Substitutions in an antibody Fv against a Bacillota metallopeptidase family protein

A leucine flanked by two glycines, in a short loop between two strands, was the most distinctive residue of the site. The target was a metallopeptidase family protein from Bacillota, and the binder was an antibody Fv with a heavy and a light chain. Nothing was measured in a lab: every structure was computed, and every effect was judged from the predicted interface.

Target sequence: MMLSIERVNQLLDEAVEDYPPQLLRQLTGGIVLLEDTVPDPDAGAEVYVLGEYCWDGLGRYIRLYYGSFAAVLSQEPEEVWAEELRRTLRHELTHHVEGLAGERSLERRDARQLEAFRSAGAYPPGGAGEEA

Starting design: VH: DVQLQESGPSLVKPSQTLSLTCSVTGDSDDGDVWSWIRKFPGNRLEYMGYVDDLGFTFYNPSLKSRISITRDTSKNQYYLDLNSVTTEDTATYYCANIVRQYWGQGTLVTVSA VL: DIVLTQSPATLSVTPGNSVSLSCRASQSVRSDVHWYQQKSHESPRLLIKYSSKRLSGIPSRFRGRGRGTRFRLSINSVETEDFGMYFCQQTNYSSVTFGGGTKLEIK

A model of the two together, with the target as the first chain:
Amino acid sequence: MMLSIERVNQLLDEAVEDYPPQLLRQLTGGIVLLEDTVPDPDAGAEVYVLGEYCWDGLGRYIRLYYGSFAAVLSQEPEEVWAEELRRTLRHELTHHVEGLAGERSLERRDARQLEAFRSAGAYPPGGAGEEA
Amino acid sequence: DVQLQESGPSLVKPSQTLSLTCSVTGDSDDGDVWSWIRKFPGNRLEYMGYVDDLGFTFYNPSLKSRISITRDTSKNQYYLDLNSVTTEDTATYYCANIVRQYWGQGTLVTVSA
Amino acid sequence: DIVLTQSPATLSVTPGNSVSLSCRASQSVRSDVHWYQQKSHESPRLLIKYSSKRLSGIPSRFRGRGRGTRFRLSINSVETEDFGMYFCQQTNYSSVTFGGGTKLEIK
């Protein structure tokens, strides 16, 4: 079934309740659900990016792509949508936890990779800024 | 409660380095991003760059060869250095934690011979 | 560089009426447009992030929408404290650019 973005946002709110508030406070840009559908630039047709961990002048934040969820899950029951949202959120929060553990060289490398994708137009921008 | 205050010279000569300090009072959170933004005469804004709590920086590519943003965590201050200024760098300079809505009052820096 | 074109440059409105401010990008910036307000003699402040997400403490009369190349900020029932400059900003590209601004003034 096709869930509305409003219903998916409700499911996301429920999924977020699983996590300690201090972890979410440190995610200063928050968690955003965007309407975009994002094809995976490194995969074949019908492969989509569901979420990503980003870092820029607005802070560290998680993007979830409603259009991508809809493209993958349009024929699935609501419980599958909820499960996939939780899985995706946990995956992106793992990246956040790695960043908090002081992986500075990794975070800088990721910023360079994101800039390369922005230049090529193959990967959605919104990641870490360019290094000094 | 967090407050930011810019300090530094109000007049800088061309070819010199513009150096500003942002002093932060109050408690900050982990993961904060400390930005510099400037407003030119004629109300045009430019995002200059940031430094975060982990020491990562971002610089606008238009300024990349001239800009440095650093932080002294022991003094709870962060700094803007802009090299080789010209009269086109005349602007009001703001330091900010944009997402948390903490902004300095802004400081006008005039670049003039 | 990504150019953000804001229109109109000036918008005169009687308090209580509603307005809509436009921001157009020279190429797609997806949903990565943010709206700032700057009142006379004040520092800027962020109102809306990622096209439609209001920051805490921003009145519900401010609403953002759009994606791709066309974005709008709506203010329902403009209040006297709303007059000032409004800027859109994109962060989809590393150049990070602002629009030229719209001045909202009393009619």

Residues were numbered sequentially along each chain, without an antibody numbering scheme. At the start, that leucine, target Leu58, lay against heavy Val99, light His34 and light Tyr50. On one side, heavy Asp52 and Phe56 rested on target Trp55, and Asp52 formed a salt bridge with target Arg60. On the other, light Tyr50 covered target Val32, Leu34 and Tyr61, and light Asp32 paired with target Arg63. Each new design was made from, and compared with, the best so far, called the working design.

Design 1 changed heavy glycine 55 to phenylalanine and light threonine 91 to alanine. Predicted affinity was much lower. The glycine, in CDR-H2, had only grazed target Arg104, as the threonine in CDR-L3 had grazed target Asp56. The new complex could not be modelled with confidence, and such faint contacts did not explain the loss or point to either substitution.

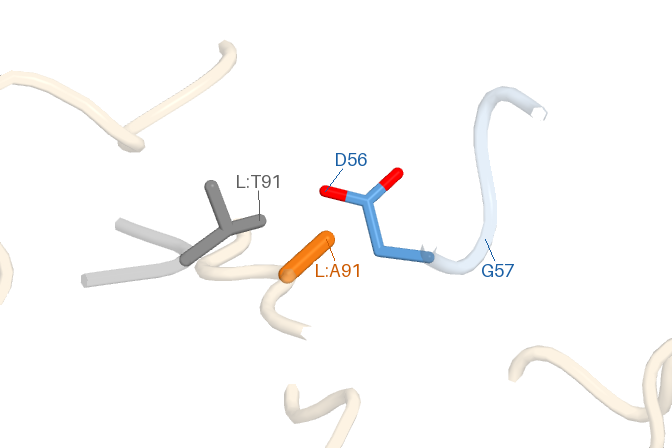
Light threonine 91 to alanine, with the old side chain in gray, the new one in orange, and target Asp56 and Gly57 in blue. Here and below, any dashes link polar atoms that lie close in one sampled model; only those that persist from model to model count as bonds in the text.

Design 2 changed heavy glycine 31 to asparagine and heavy phenylalanine 56 to leucine, and was predicted to bind far worse. The glycine backbone in CDR-H1 had hydrogen-bonded to target Thr28, while the phenylalanine in CDR-H2 had lain against target Trp55 and Arg104. No reliable pose emerged. An aromatic ring suits tryptophan and arginine neighbours, so its removal may have hurt, but the two effects could not be separated.

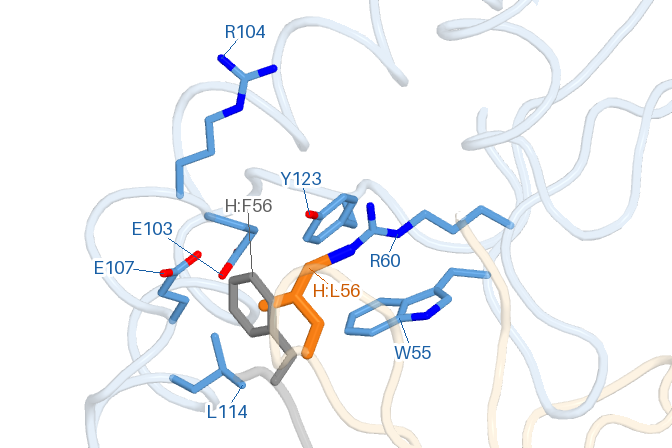
Heavy phenylalanine 56 to leucine, with target residues including Trp55, Arg60 and Arg104.

In design 3, changing light valine 33 to leucine lowered predicted affinity. This CDR-L1 valine had no consistent contact with the target, and the leucine variant could not be placed confidently, so contacts offered no explanation. The larger side chain may have disturbed the loop carrying light Asp32.

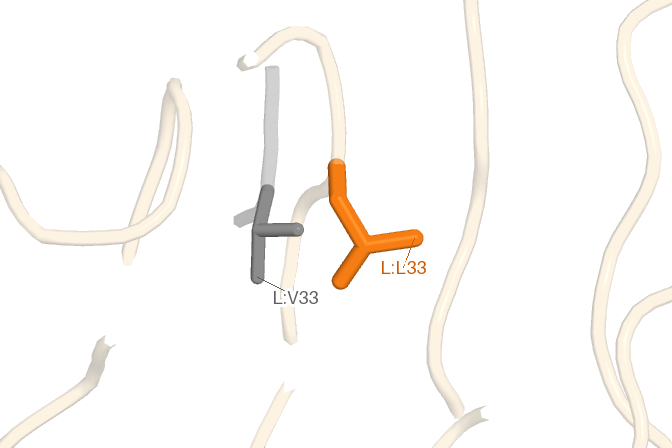
Light valine 33 to leucine, with no target residue near enough to draw.

Design 4 changed light valine 96 to phenylalanine, and predicted affinity was higher. The valine, in CDR-L3, had made no lasting contact, whereas the ring reached target Gly57 and Leu58. Glycine leaves its backbone exposed, and a flat nonpolar ring probably suited both that surface and the adjoining leucine. As the pose shifted, light Thr91 also met Leu58, and light Asp32 approached the similarly charged target Asp36. Light Tyr50 left Leu58 and lost its hydrogen bond to target Tyr61, and light Lys49 lost one to the backbone of target Gly29. This became the working design.

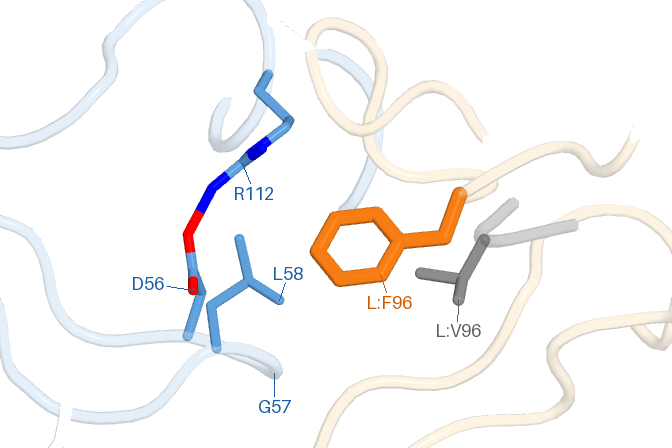
Light valine 96 to phenylalanine, with target Asp56, Gly57, Leu58 and Arg112.

Design 5, light serine 94 to tryptophan, left predicted affinity about the same. The CDR-L3 serine had brushed target Glu115, and the much larger tryptophan found no steady partner. A shift in pose broke a salt bridge between heavy Asp52 and target Arg104 but also separated light Asp32 from target Asp36, changes that may have offset each other. The serine was kept.

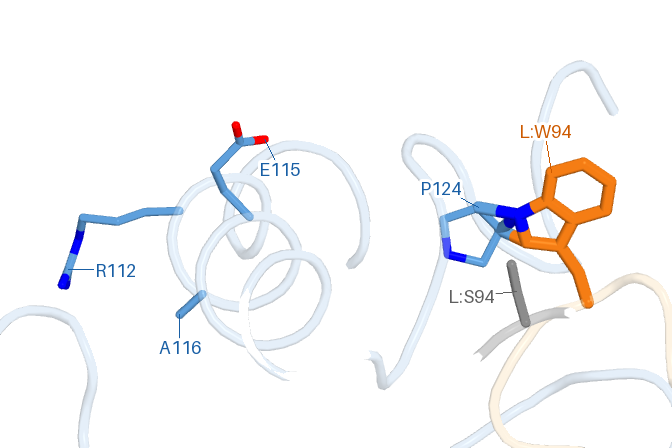
Light serine 94 to tryptophan, with target Arg112, Glu115, Ala116 and Pro124.

Design 6 combined heavy aspartate 32 to histidine with light aspartate 32 to asparagine. Predicted binding was far worse. The heavy aspartate, in CDR-H1, had scarcely reached target Thr28, but the light one, in CDR-L1, had held the salt bridge to target Arg63. A neutral asparagine would give up that charge pairing, perhaps costing more than it saved in repulsion from target Asp36. With two substitutions and no dependable pose, this remained an inference.

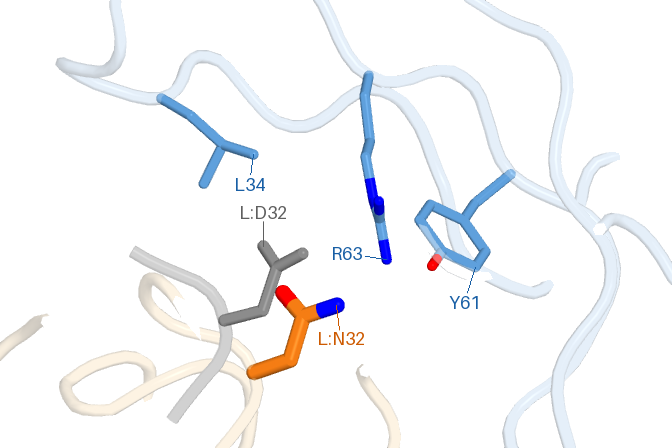
Light aspartate 32 to asparagine, with target Leu34, Tyr61 and Arg63.

For design 7, light tyrosine 50 to lysine gave much lower predicted affinity. The CDR-L2 ring had covered target Val32 and Leu34, a hydrophobic patch on a strand. The variant had no trustworthy pose, but a flexible, charged side chain was probably a poor cover for that patch, particularly with target Arg63 nearby.

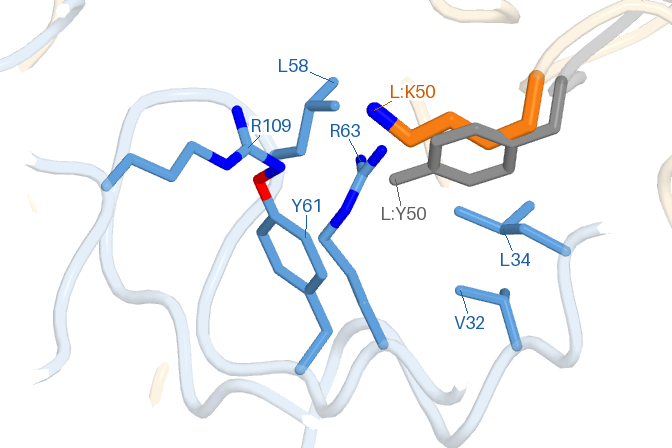
Light tyrosine 50 to lysine, laid onto the working design's pose, with target residues including Val32, Leu34 and Arg63.

Design 8 changed heavy aspartate 53 to asparagine, heavy phenylalanine 58 to leucine, light tyrosine 93 to valine and light serine 94 to histidine. It was predicted to bind worse. The aspartate, in CDR-H2, had formed a salt bridge with target Arg60, which the asparagine merely skimmed. The other three positions had little or no contact before or after. In the shifted pose, heavy Asp52 and Phe56 both lost target Arg104, while light His34 met target Leu58 and light Lys49 and Tyr50 recovered their hydrogen bonds. No single substitution could be blamed.

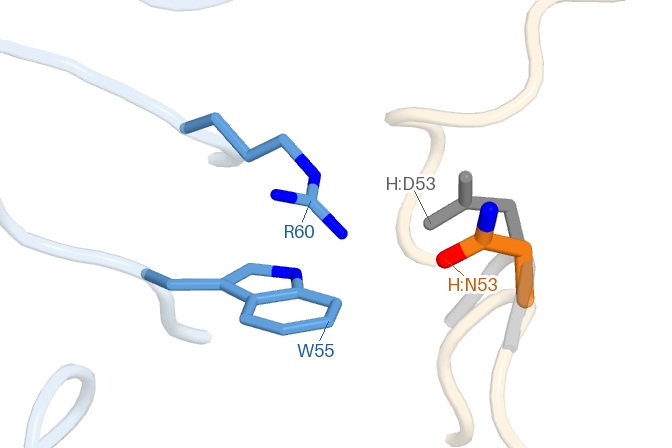
Heavy aspartate 53 to asparagine, with target Trp55 and Arg60.

Design 9 paired heavy aspartate 53 to threonine with light tyrosine 50 to phenylalanine, and predicted affinity was essentially unchanged. The threonine gave up the salt bridge and only grazed target Trp55 and Arg60. The phenylalanine still covered target Val32 and Leu34 and added Leu58 and Tyr61, although the shift in pose took light Phe96 off the target loop. This suggested that the ring at light position 50 mattered more than its hydroxyl, and that the salt bridge was either dispensable or compensated for. Neither substitution was kept.

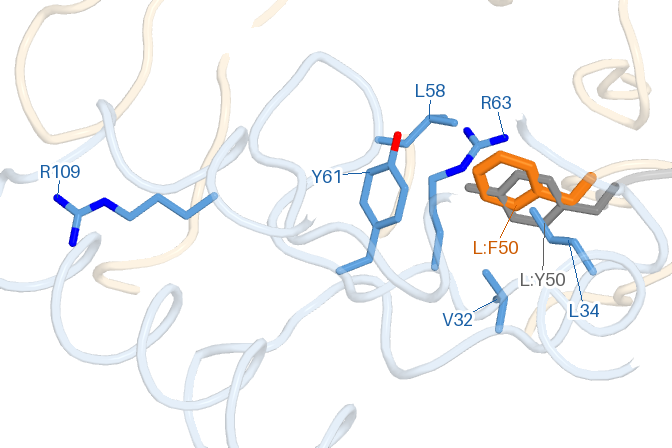
Light tyrosine 50 to phenylalanine, with target residues including Val32, Leu34, Leu58 and Tyr61.

Design 10 changed heavy glycine 31 to proline and heavy isoleucine 98 to leucine. Predicted affinity was much higher. In place of the glycine's backbone hydrogen bond to target Thr28, the proline ring settled against target Gln26 and Arg60. Proline adds nonpolar surface and restricts the backbone, so it may have both filled space and steadied CDR-H1. In CDR-H3, the leucine just reached target Gly57 and Leu58, where the isoleucine had made no regular contact. The pose moved, bringing heavy Asp30 onto target Arg25 and heavy Val99 onto target Thr28, while heavy Val33 left target Gly59 and light Asp32 drew away from target Asp36. Neither substitution was tried alone, and both entered the working design.

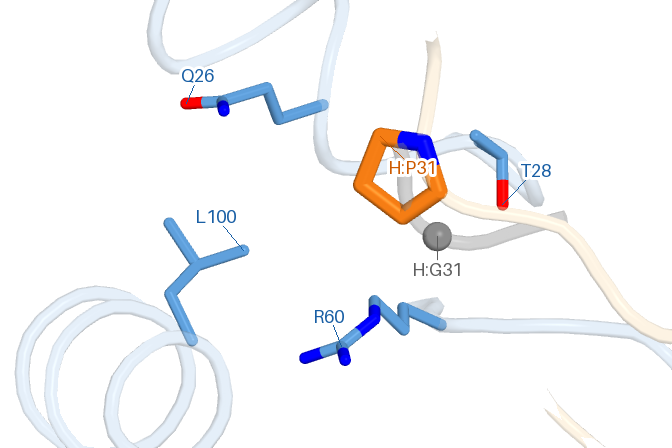
Heavy glycine 31 to proline, with target Gln26, Thr28, Arg60 and Leu100.

Design 11 changed heavy valine 99 to proline, light serine 51 to alanine, light asparagine 92 to arginine and light tyrosine 93 to phenylalanine. It was predicted to bind better. The CDR-H3 proline kept the valine's contacts with target Thr28 and Leu58, and the three light positions, in CDR-L2 and CDR-L3, had no stable contacts in either form. With another shift, heavy Leu98 closed onto Leu58, while heavy Asp30 left target Arg25 and the backbone of light Ser31 lost a hydrogen bond to target Asp36. A stiffer CDR-H3 may have helped, though the gain belonged to the set. All four were carried forward.

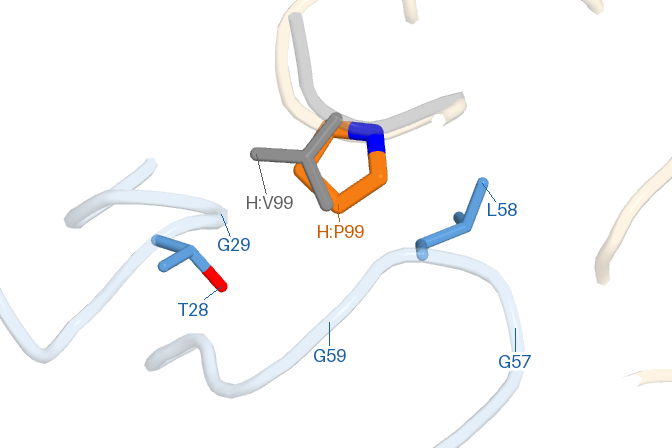
Heavy valine 99 to proline, with target residues including Thr28, Gly57 and Leu58.

With heavy tyrosine 59 to serine in design 12, predicted affinity held about level. Neither side chain engaged the target from this CDR-H2 position, which probably explained why losing the ring mattered so little. The working design stayed as it was.

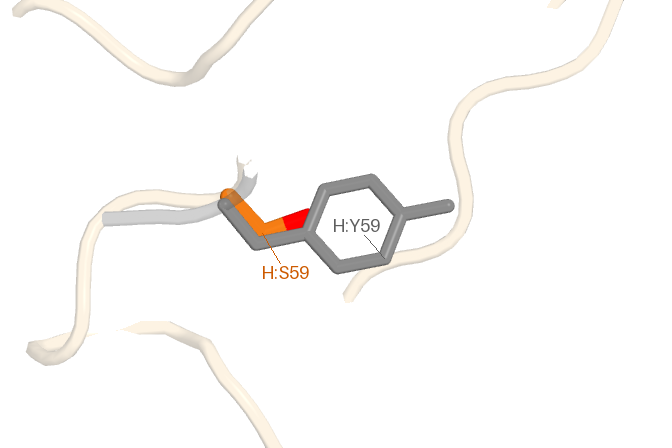
Heavy tyrosine 59 to serine, with no target residue within drawing range.

Design 13, heavy glycine 55 to glutamine, was predicted to bind about as well as the working design. Neither residue made persistent contact, and the substitution was not kept. The position could evidently accept a side chain here, so the loss in design 1 may have come from phenylalanine in particular or from the accompanying light alanine.

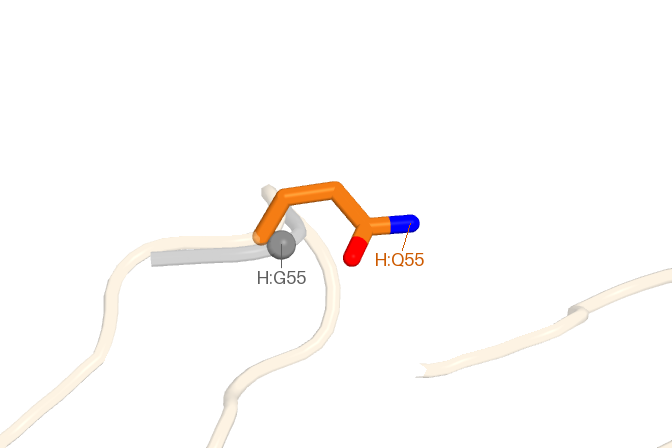
Heavy glycine 55 to glutamine, with no target residue close enough to show.

In design 14, heavy leucine 98 to methionine made no appreciable difference to predicted affinity. The leucine had sat against target Leu58, whereas the methionine only brushed Gly57 and Leu58. The pose adjusted, and heavy Leu54 gained contact with target Glu103. Either nonpolar side chain seemed acceptable, and the leucine stayed.

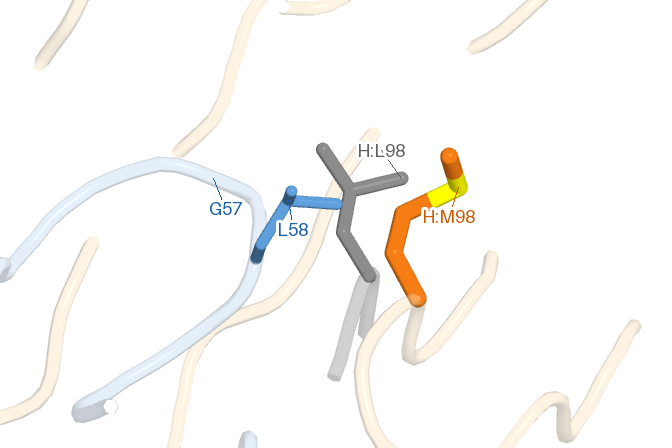
Heavy leucine 98 to methionine, with target Gly57 and Leu58.

Design 15 changed heavy glycine 55 to alanine, heavy leucine 98 to arginine, light aspartate 32 to asparagine and light threonine 91 to aspartate. Predicted affinity was far lower, and no pose could be assigned with confidence. The glycine had made no steady contact, but heavy Leu98 and light Thr91 had both lain against target Leu58, and light Asp32 had paired with target Arg63. Placing charges beside a hydrophobic leucine and removing the salt bridge were both plausible causes.

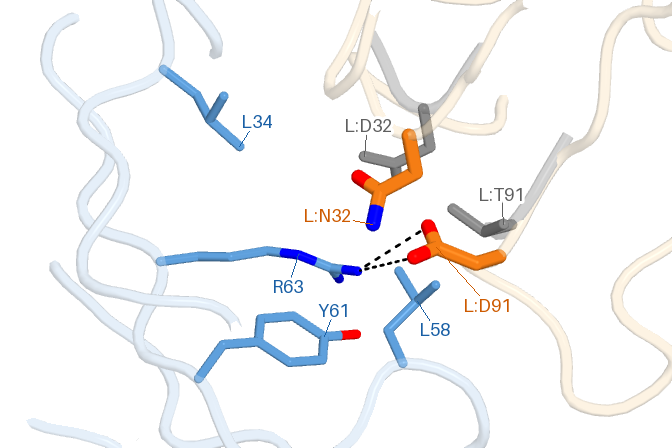
Light threonine 91 to aspartate and light aspartate 32 to asparagine, with target Leu34, Leu58, Tyr61 and Arg63.

Design 11 was the best overall, with a confidently modelled interface and much higher predicted affinity than the start. It differed from the start by heavy Pro31, Leu98 and Pro99 and light Ala51, Arg92, Phe93 and Phe96.

Final design: VH: DVQLQESGPSLVKPSQTLSLTCSVTGDSDDPDVWSWIRKFPGNRLEYMGYVDDLGFTFYNPSLKSRISITRDTSKNQYYLDLNSVTTEDTATYYCANLPRQYWGQGTLVTVSA VL: DIVLTQSPATLSVTPGNSVSLSCRASQSVRSDVHWYQQKSHESPRLLIKYASKRLSGIPSRFRGRGRGTRFRLSINSVETEDFGMYFCQQTRFSSFTFGGGTKLEIK

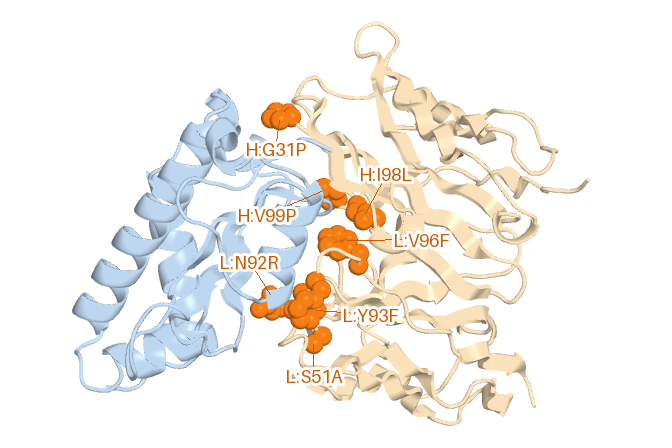
The whole final complex, with the target in pale blue, the binder in pale orange, and side chains that differ from the start as orange spheres.

The predictions favored a binder that surrounded target Gly57 and Leu58 with uncharged, mostly nonpolar side chains: phenylalanine at light 96, threonine at light 91, leucine or methionine at heavy 98, and proline at heavy 99. Of these, only the phenylalanine raised predicted affinity on its own. They also favored proline at heavy 31, introduced together with heavy Leu98, against target Gln26, Arg60 and Leu100, and an aromatic ring at light 50 over target Val32 and Leu34.

Around that core, aspartates at light 32, heavy 52 and heavy 53 met target Arg63, Arg104 and Arg60 respectively, though the last pairing appeared replaceable. The predictions argued against lysine at light 50 and leucine at light 33. Less directly, through combined substitutions, they argued against neutralizing light Asp32 or placing charges beside target Leu58. Single substitutions at heavy 55, heavy 59 and light 94, which gained no contact with the target, brought no predicted benefit.